Mutating an antibody Fv against regX3

Our target is the sensory transduction protein regX3 from Bacillota: MKLNEEEKKIFEDFLSFLQLHPELKKWELSSEPVLSLPDLEIDPSQRLVRCNQKEVGLTAKEYSLLCLLTVNNGRVLTYSQIYEKVWGEALTINERGTIGYHVRNLRKKLYSADPHHPFIIESVREVGYRFQTTS

We start from this antibody Fv, with each chain numbered sequentially: VH: QVQLVQSGAEVKKPGASVKVSCKASGYTFTDYPIHWVRQAPGQGLEWVGWIRPNKGYPFYAQKFRGRVTMTRDTSISTAYMELSRLRSDDTAVYYCARVLNPDTIPFFAYWGRGTLVTVSS VL: QAVLTQPPSVSGAPGQRVTISCTGSSSDIDDDIPFHWYQQLPGTAPKLLIYGNNKRASGVPDRFSGSKSGTSASLAITGLQAEDEADYYCQSRDLSRGSEVFGGGTQLTVL

Computed backbone of the complex, before any changes:
Amino acid sequence: MKLNEEEKKIFEDFLSFLQLHPELKKWELSSEPVLSLPDLEIDPSQRLVRCNQKEVGLTAKEYSLLCLLTVNNGRVLTYSQIYEKVWGEALTINERGTIGYHVRNLRKKLYSADPHHPFIIESVREVGYRFQTTS
Amino acid sequence: QVQLVQSGAEVKKPGASVKVSCKASGYTFTDYPIHWVRQAPGQGLEWVGWIRPNKGYPFYAQKFRGRVTMTRDTSISTAYMELSRLRSDDTAVYYCARVLNPDTIPFFAYWGRGTLVTVSS
Amino acid sequence: QAVLTQPPSVSGAPGQRVTISCTGSSSDIDDDIPFHWYQQLPGTAPKLLIYGNNKRASGVPDRFSGSKSGTSASLAITGLQAEDEADYYCQSRDLSRGSEVFGGGTQLTVL
């Protein structure tokens, strides 16, 4: 099977994530891919997110942002990297402000679903954002 | 009635570890996170982190990551906070506190009496 | 980390009104996140006074009130009484760090 450049990139990101989380491989190999972290489930087949078993209604941008950050769990993603992956090749003067607006809303929705979720979307000052689990 | 009963005062040397307990009663222990807040002598309140007792998931303030471990024993409704590699500036009263409502942004309706931890050479 | 700034001390005579401010930095404190207030008498644990900006905890007299404007909050105490002499702390959340944040505290003296 041959992948186009976009599909190849997505596949490489998925494999990279699996290398960082070997405990998830037993689940991914037996069924459709579902990202499962402490109190966070992302089902790409349905575009559903559950935080502590509660469904979280995300916009398309918030969903894409969460997926990108969780696939790169523990890694700092720059503003440019995030903007390119989530908004595509459209450029703006205020990419940092645009990302910040969606991260703010994403954080609020996750905390509204579970004020004690054991993960965080961290701001890395002057660089970008990082998703981390704390357990 | 909700009660949080903490372990007694501790005196430790620099470099040691301390483990403070918080025994809960009067409610379903596994339904509510327990937060830890400390207060150095003559100073203000400083948040340390929380533990969610049902699955034992903790969350730590960035300042304490790598030195603090929060655990619980659900069979005796007790939460624990262990702080390692103690320094003199870790001398403080350590409080456990329970949120009023686990489904809202946290605020602390119930407090233990505090446990004084003194770190001196 | 987010910082909540309170005056170190305030004072008032019995019967007077005092206010205690709590100001968050706009970059670290989201203006949608509520403020809570605690009273701490000497040698005791903190006691919840106000939660959700303006709701009084059980048993708190109505002469205590809270308000919020943007990333700033205020605790007002009217009809000041001798037993109000205590330390007062505000609290809010830093969403970006997932941390609870307390103000530095305000020592209220009743003259």

All the structures here are models, and every effect on binding is a computed estimate that no experiment has tested.

Our first candidate combines heavy-chain Y57R with light-chain D30E and R93Y. In the starting design, our baseline, the tyrosine rests against target P38, D39 and P118, and the aspartate pairs with target R104 and K108. The arginine lies against target Y111 and hydrogen-bonds to the P115 backbone. The candidate ranks about level, so we keep the baseline. Each replacement holds part of the old footprint, while the links to target D39, K108 and P115 drop away. Added packing elsewhere, on target Y111 and R107, may compensate.

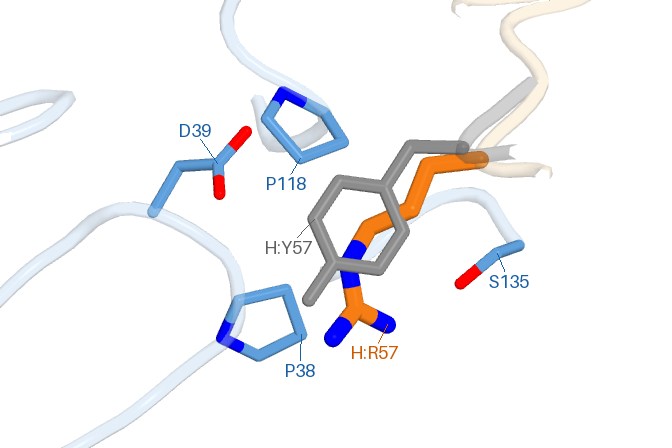
Heavy-chain Y57R is shown with target P38, D39, P118 and S135, with the old side chain gray, the new one orange and the target residues blue. In every panel, a dashed line is a polar contact in that particular model; some don't hold up in repeat predictions, and the text doesn't count them.

Next comes light-chain S96Q, at a serine that only grazes target R107 and the stretch from I120 to S123. The mutation is predicted to be tolerated, with no gain, and we leave it out. The longer glutamine reaches target R107, but light-chain D32 stops packing against target K108, so this may be an even trade.

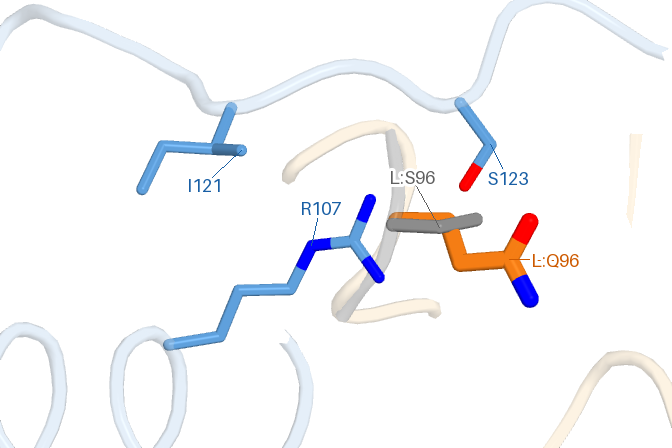
Light-chain S96Q appears beside target R107, I121 and S123.

Now consider heavy-chain H35L, which replaces a histidine that hydrogen-bonds to target H116. This candidate comes out behind in the prediction and is dropped. Leucine cannot make that bond and finds no lasting contact of its own. New packing appears elsewhere on target Y111 and P115, but apparently does not make up for the lost polar partner.

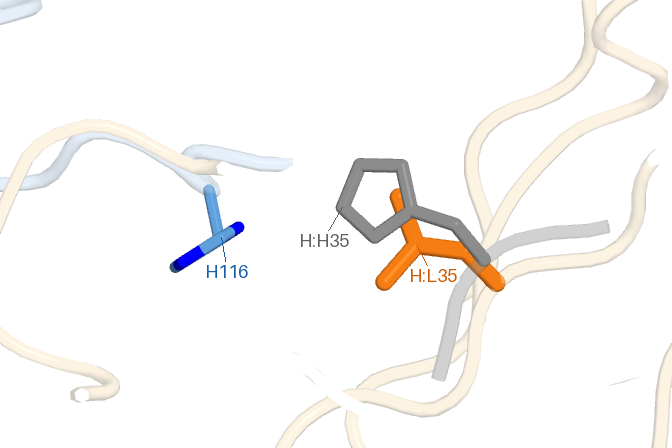
Heavy-chain H35L is drawn with target H116.

Heavy-chain T104I changes a CDR-H3 threonine that just brushes target P115. The ranking hardly moves, and the baseline stays. Isoleucine is no more engaged than threonine, and although some contacts shift elsewhere, this side chain probably contributes little.

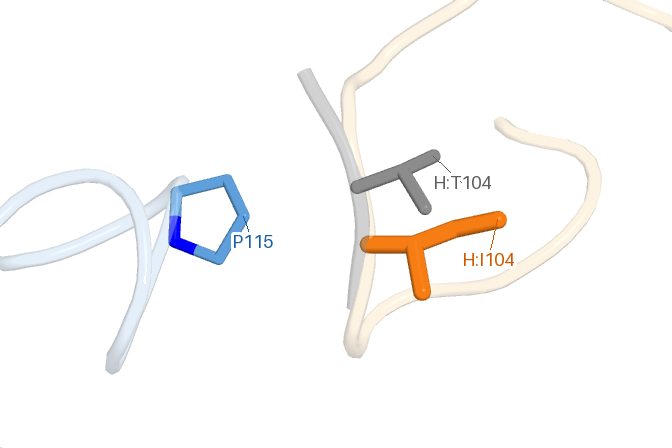
Here is heavy-chain T104I near target P115.

Let's take heavy-chain W50Y and P102L together with light-chain R97M. The tryptophan spreads across target H116, H117 and P118, whereas the proline only skims target P115 and H116, and the arginine target I120. The predicted effect is negative, so none is kept. Tyrosine still meets target H116 and hydrogen-bonds to the backbone there and at H117, but the packing on H117 and P118 is gone. Losing the broad indole ring is a plausible cause, though we cannot separate it from the accompanying mutations.

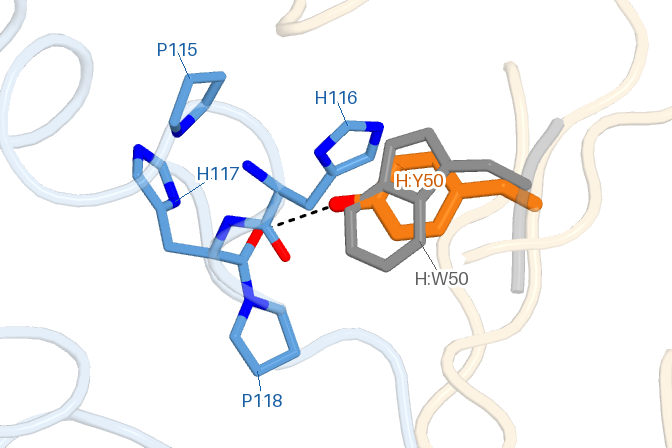
Heavy-chain W50Y is shown against target P115, H116, H117 and P118.

What about heavy-chain V99I, at a valine on the very edge of contact with target H116? The prediction is essentially unchanged, and valine stays. The extra carbon does let isoleucine pack against that histidine, but the light chain both gains and loses contacts, which may leave no net benefit.

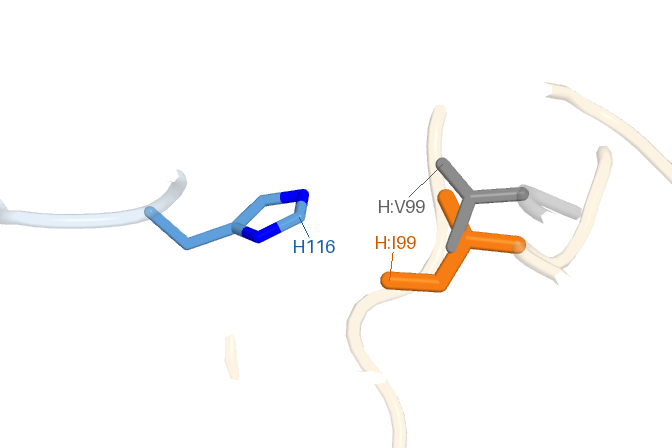
Heavy-chain V99I appears next to target H116.

We turn to heavy-chain R52K. This CDR-H2 arginine forms salt bridges with target D39 and D114 and leans on H116. The mutation is expected to enhance affinity, and it becomes part of the baseline. Lysine preserves those interactions and adds a hydrogen bond to the backbone of target H116. Its compact charged tip probably fits better among the acids and the backbone carbonyl than arginine's wide, flat group.

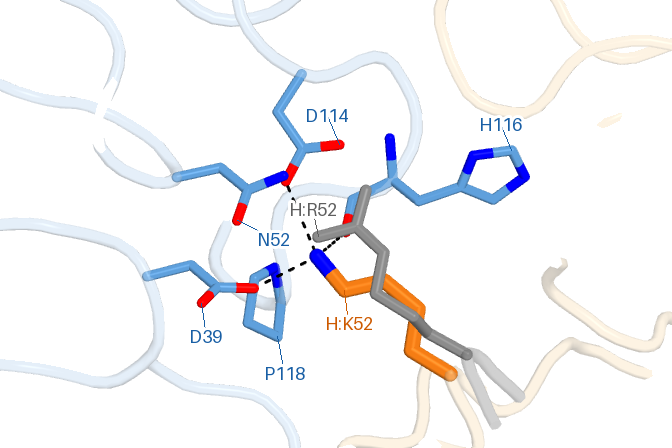
Heavy-chain R52K is drawn among target D39, N52, D114, H116 and P118.

The next candidate carries heavy-chain W50S and K52Y with light-chain R93V. In the baseline, the tryptophan covers target H116 through P118, the lysine engages target D39, D114 and H116, and the arginine touches target Y111. It ranks far worse and is set aside. The modeled complex has no reliable arrangement, so we cannot describe new contacts. Removing a large ring and a positive charge together plausibly undermines the site, but no single mutation can be blamed.

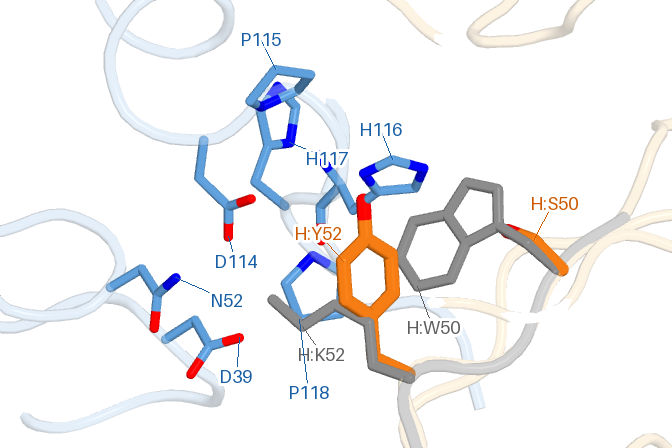
Heavy-chain K52Y and W50S are laid onto the earlier design's pose, with target D39, N52, D114 and P115 through P118.

Light-chain R97M now appears alone, at the arginine that hardly reaches target I120. Its predicted effect is neutral, and we retain arginine. Methionine is just as peripheral. This suggests that the earlier setback involving this mutation came from its heavy-chain companions, W50Y or P102L.

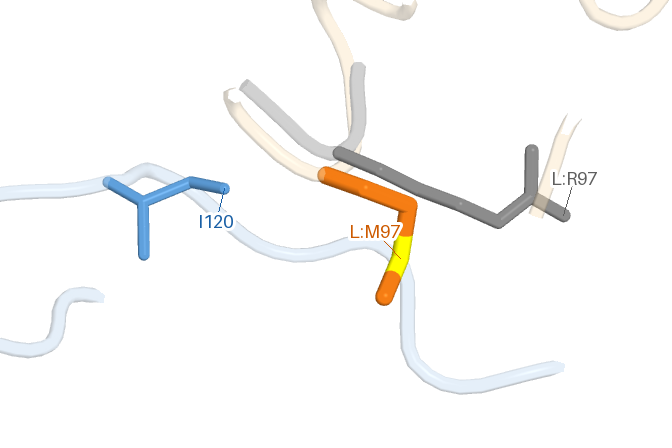
Light-chain R97M is shown near target I120.

With light-chain R93H, we replace the arginine lying along target Y111. The candidate comes out even, leaving the baseline as it is. Histidine makes only glancing contact with the tyrosine, so the arginine's packing and charge both seem dispensable here.

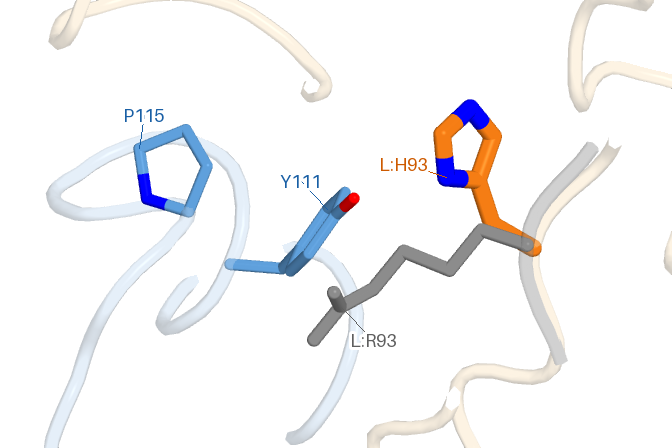
Light-chain R93H appears with target Y111 and P115.

Heavy-chain Y57W enlarges the ring that sits on target P38, D39 and P118. It is predicted to be tolerated without improvement, and is not carried forward. Tryptophan covers the same residues, while heavy-chain D103 loses its salt bridge to target K54. Tyrosine may already supply as much surface as this patch can use.

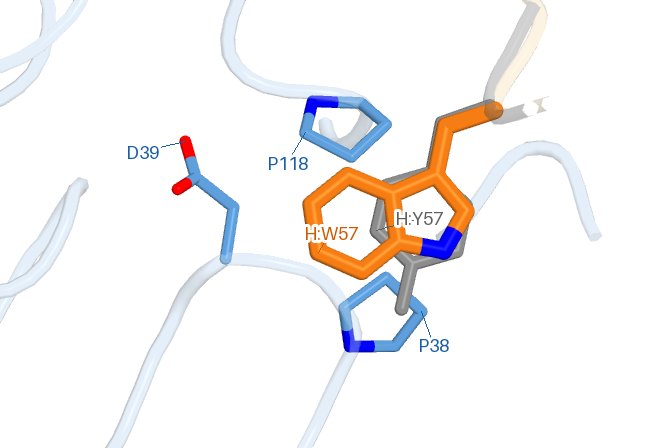
Here is heavy-chain Y57W with target P38, D39 and P118.

One position along is heavy-chain P58T. The proline makes a backbone hydrogen bond to target T134 and rests on S135. This candidate comes out ahead in the prediction, so threonine joins heavy-chain K52 in the baseline. Backbone hydrogen bonding now extends to target S135, which heavy-chain Y57 also touches, and light-chain I33 meets target Y111. Unlike proline, threonine has a backbone NH and some freedom to rotate, which may help the chains line up.

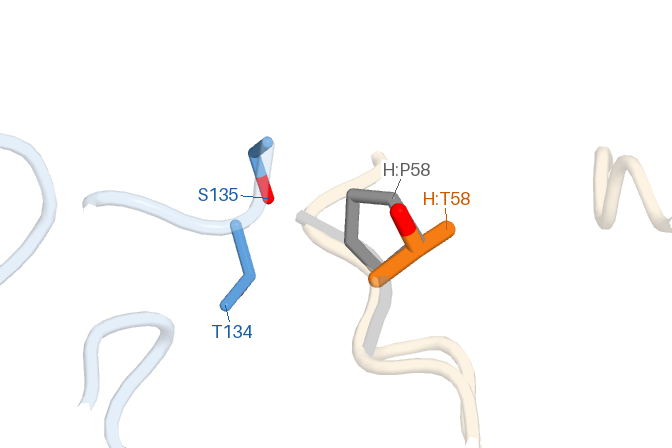
Heavy-chain P58T is drawn alongside target T134 and S135.

Now we combine heavy-chain P33R, Y57H and F59W. The proline contacts target H116, the tyrosine target P38, D39, P118 and S135, and the phenylalanine target I120 and T134. The combination is predicted to be severely damaging, and we discard it. Arginine still touches target H116 and tryptophan spreads more widely, but histidine has no stable partner. Meanwhile heavy-chain W50 lets go of target H117 and P118, and heavy-chain K52 of target D39. That disruption of neighbors probably explains the result, whichever mutation causes it.

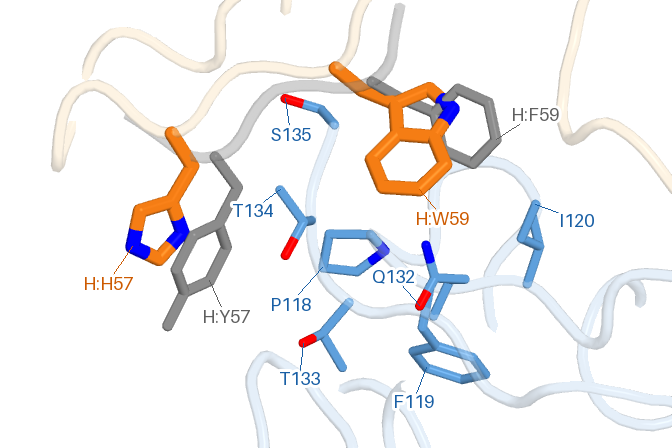
Heavy-chain F59W and Y57H are shown with target P118 through I120 and Q132 through S135.

Another combination joins heavy-chain I105P to light-chain D31P and R93H. The isoleucine and arginine both lie against target Y111, and the aspartate forms a salt bridge with target R104. It ranks better, and all three mutations enter the baseline. Heavy-chain P105 and light-chain H93 maintain packing on target Y111, and light-chain L95 gains target R107. However, light-chain P31 gives up the salt bridge, and heavy-chain P106 leaves target Y111 and P115, so the contacts do not readily explain the gain. The prolines might stiffen their loops in useful shapes, but neither is examined alone.

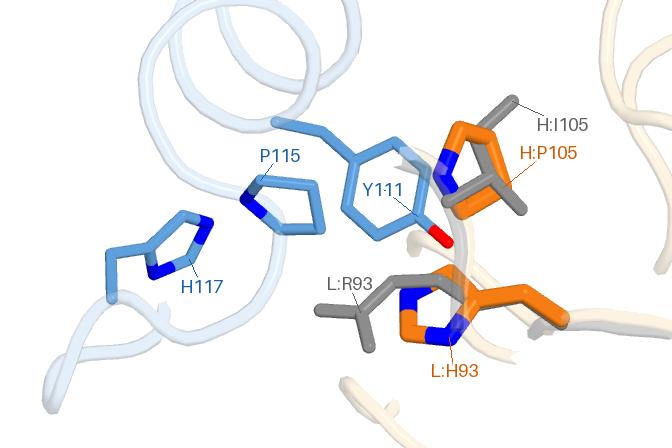
Heavy-chain I105P and light-chain R93H appear with target Y111, P115 and H117.

Light-chain L95M alters the leucine lying across R107, K108 and Y111 on a target helix. We see little predicted difference and keep leucine. Methionine, similarly hydrophobic, covers the same residues, which probably explains the tie even though light-chain D30 loses its salt bridge to target K108.

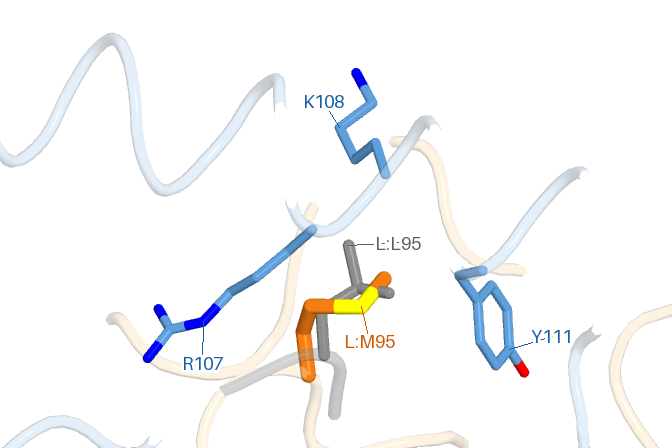
Light-chain L95M is drawn against target R107, K108 and Y111.

Heavy-chain D103E lengthens the acid that pairs with target K54. The candidate ranks alongside the baseline, and aspartate remains. Glutamate forms the same salt bridge, presumably because the flexible lysine accommodates either length.

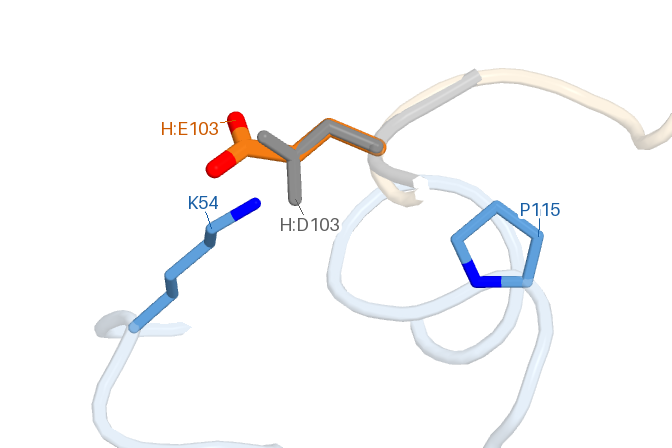
Heavy-chain D103E is shown with target K54 and P115.

The best design overall therefore carries heavy-chain R52K, P58T and I105P with light-chain D31P and R93H. It ranks far better than the start, and its interface is modeled with confidence.

Here is its sequence: VH: QVQLVQSGAEVKKPGASVKVSCKASGYTFTDYPIHWVRQAPGQGLEWVGWIKPNKGYTFYAQKFRGRVTMTRDTSISTAYMELSRLRSDDTAVYYCARVLNPDTPPFFAYWGRGTLVTVSS VL: QAVLTQPPSVSGAPGQRVTISCTGSSSDIDPDIPFHWYQQLPGTAPKLLIYGNNKRASGVPDRFSGSKSGTSASLAITGLQAEDEADYYCQSHDLSRGSEVFGGGTQLTVL

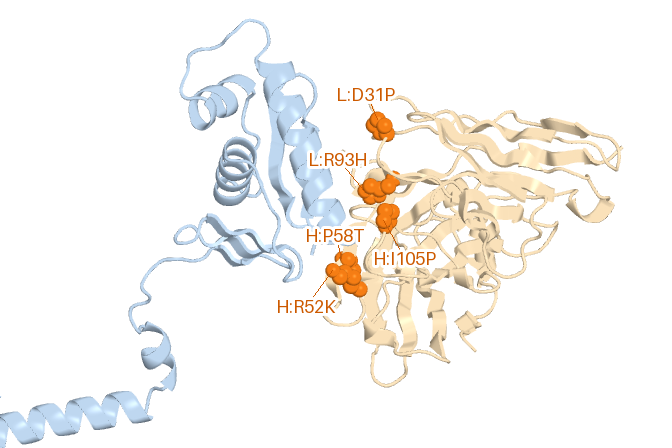
The whole final complex shows the target in pale blue and the binder in pale orange, with side chains that differ from the start as orange spheres.

So what does this target want from a binder? Around the target loop bearing H116, the predictions favor a hydrogen-bonding histidine at heavy-chain 35 and a broad tryptophan at heavy-chain 50, with heavy-chain P33 and P106 packed alongside. At heavy-chain 52, they prefer lysine to arginine as the positive partner for target D39 and D114. Nearby, they favor tyrosine or tryptophan at heavy-chain 57 and threonine over proline at heavy-chain 58, with heavy-chain F59 retained against target I120 and T134.

On the target helix, the favored design surrounds Y111 with heavy-chain P105 and light-chain I33, H93 and L95, where methionine serves about as well as the leucine. Complementary charges complete the interface: light-chain D30 and D32 face the basic patch of target R104 and K108, either acid at heavy-chain 103 meets target K54, and heavy-chain R65 meets target E122.

The predictions argue against leucine at heavy-chain 35 and against combinations that shrink heavy-chain W50, remove the charge at heavy-chain 52 or pull those residues from their partners. They also give little reward for simply adding bulk at the edges. They favor keeping the contacts around target H116 intact and extending the hydrogen bonding that involves the backbone.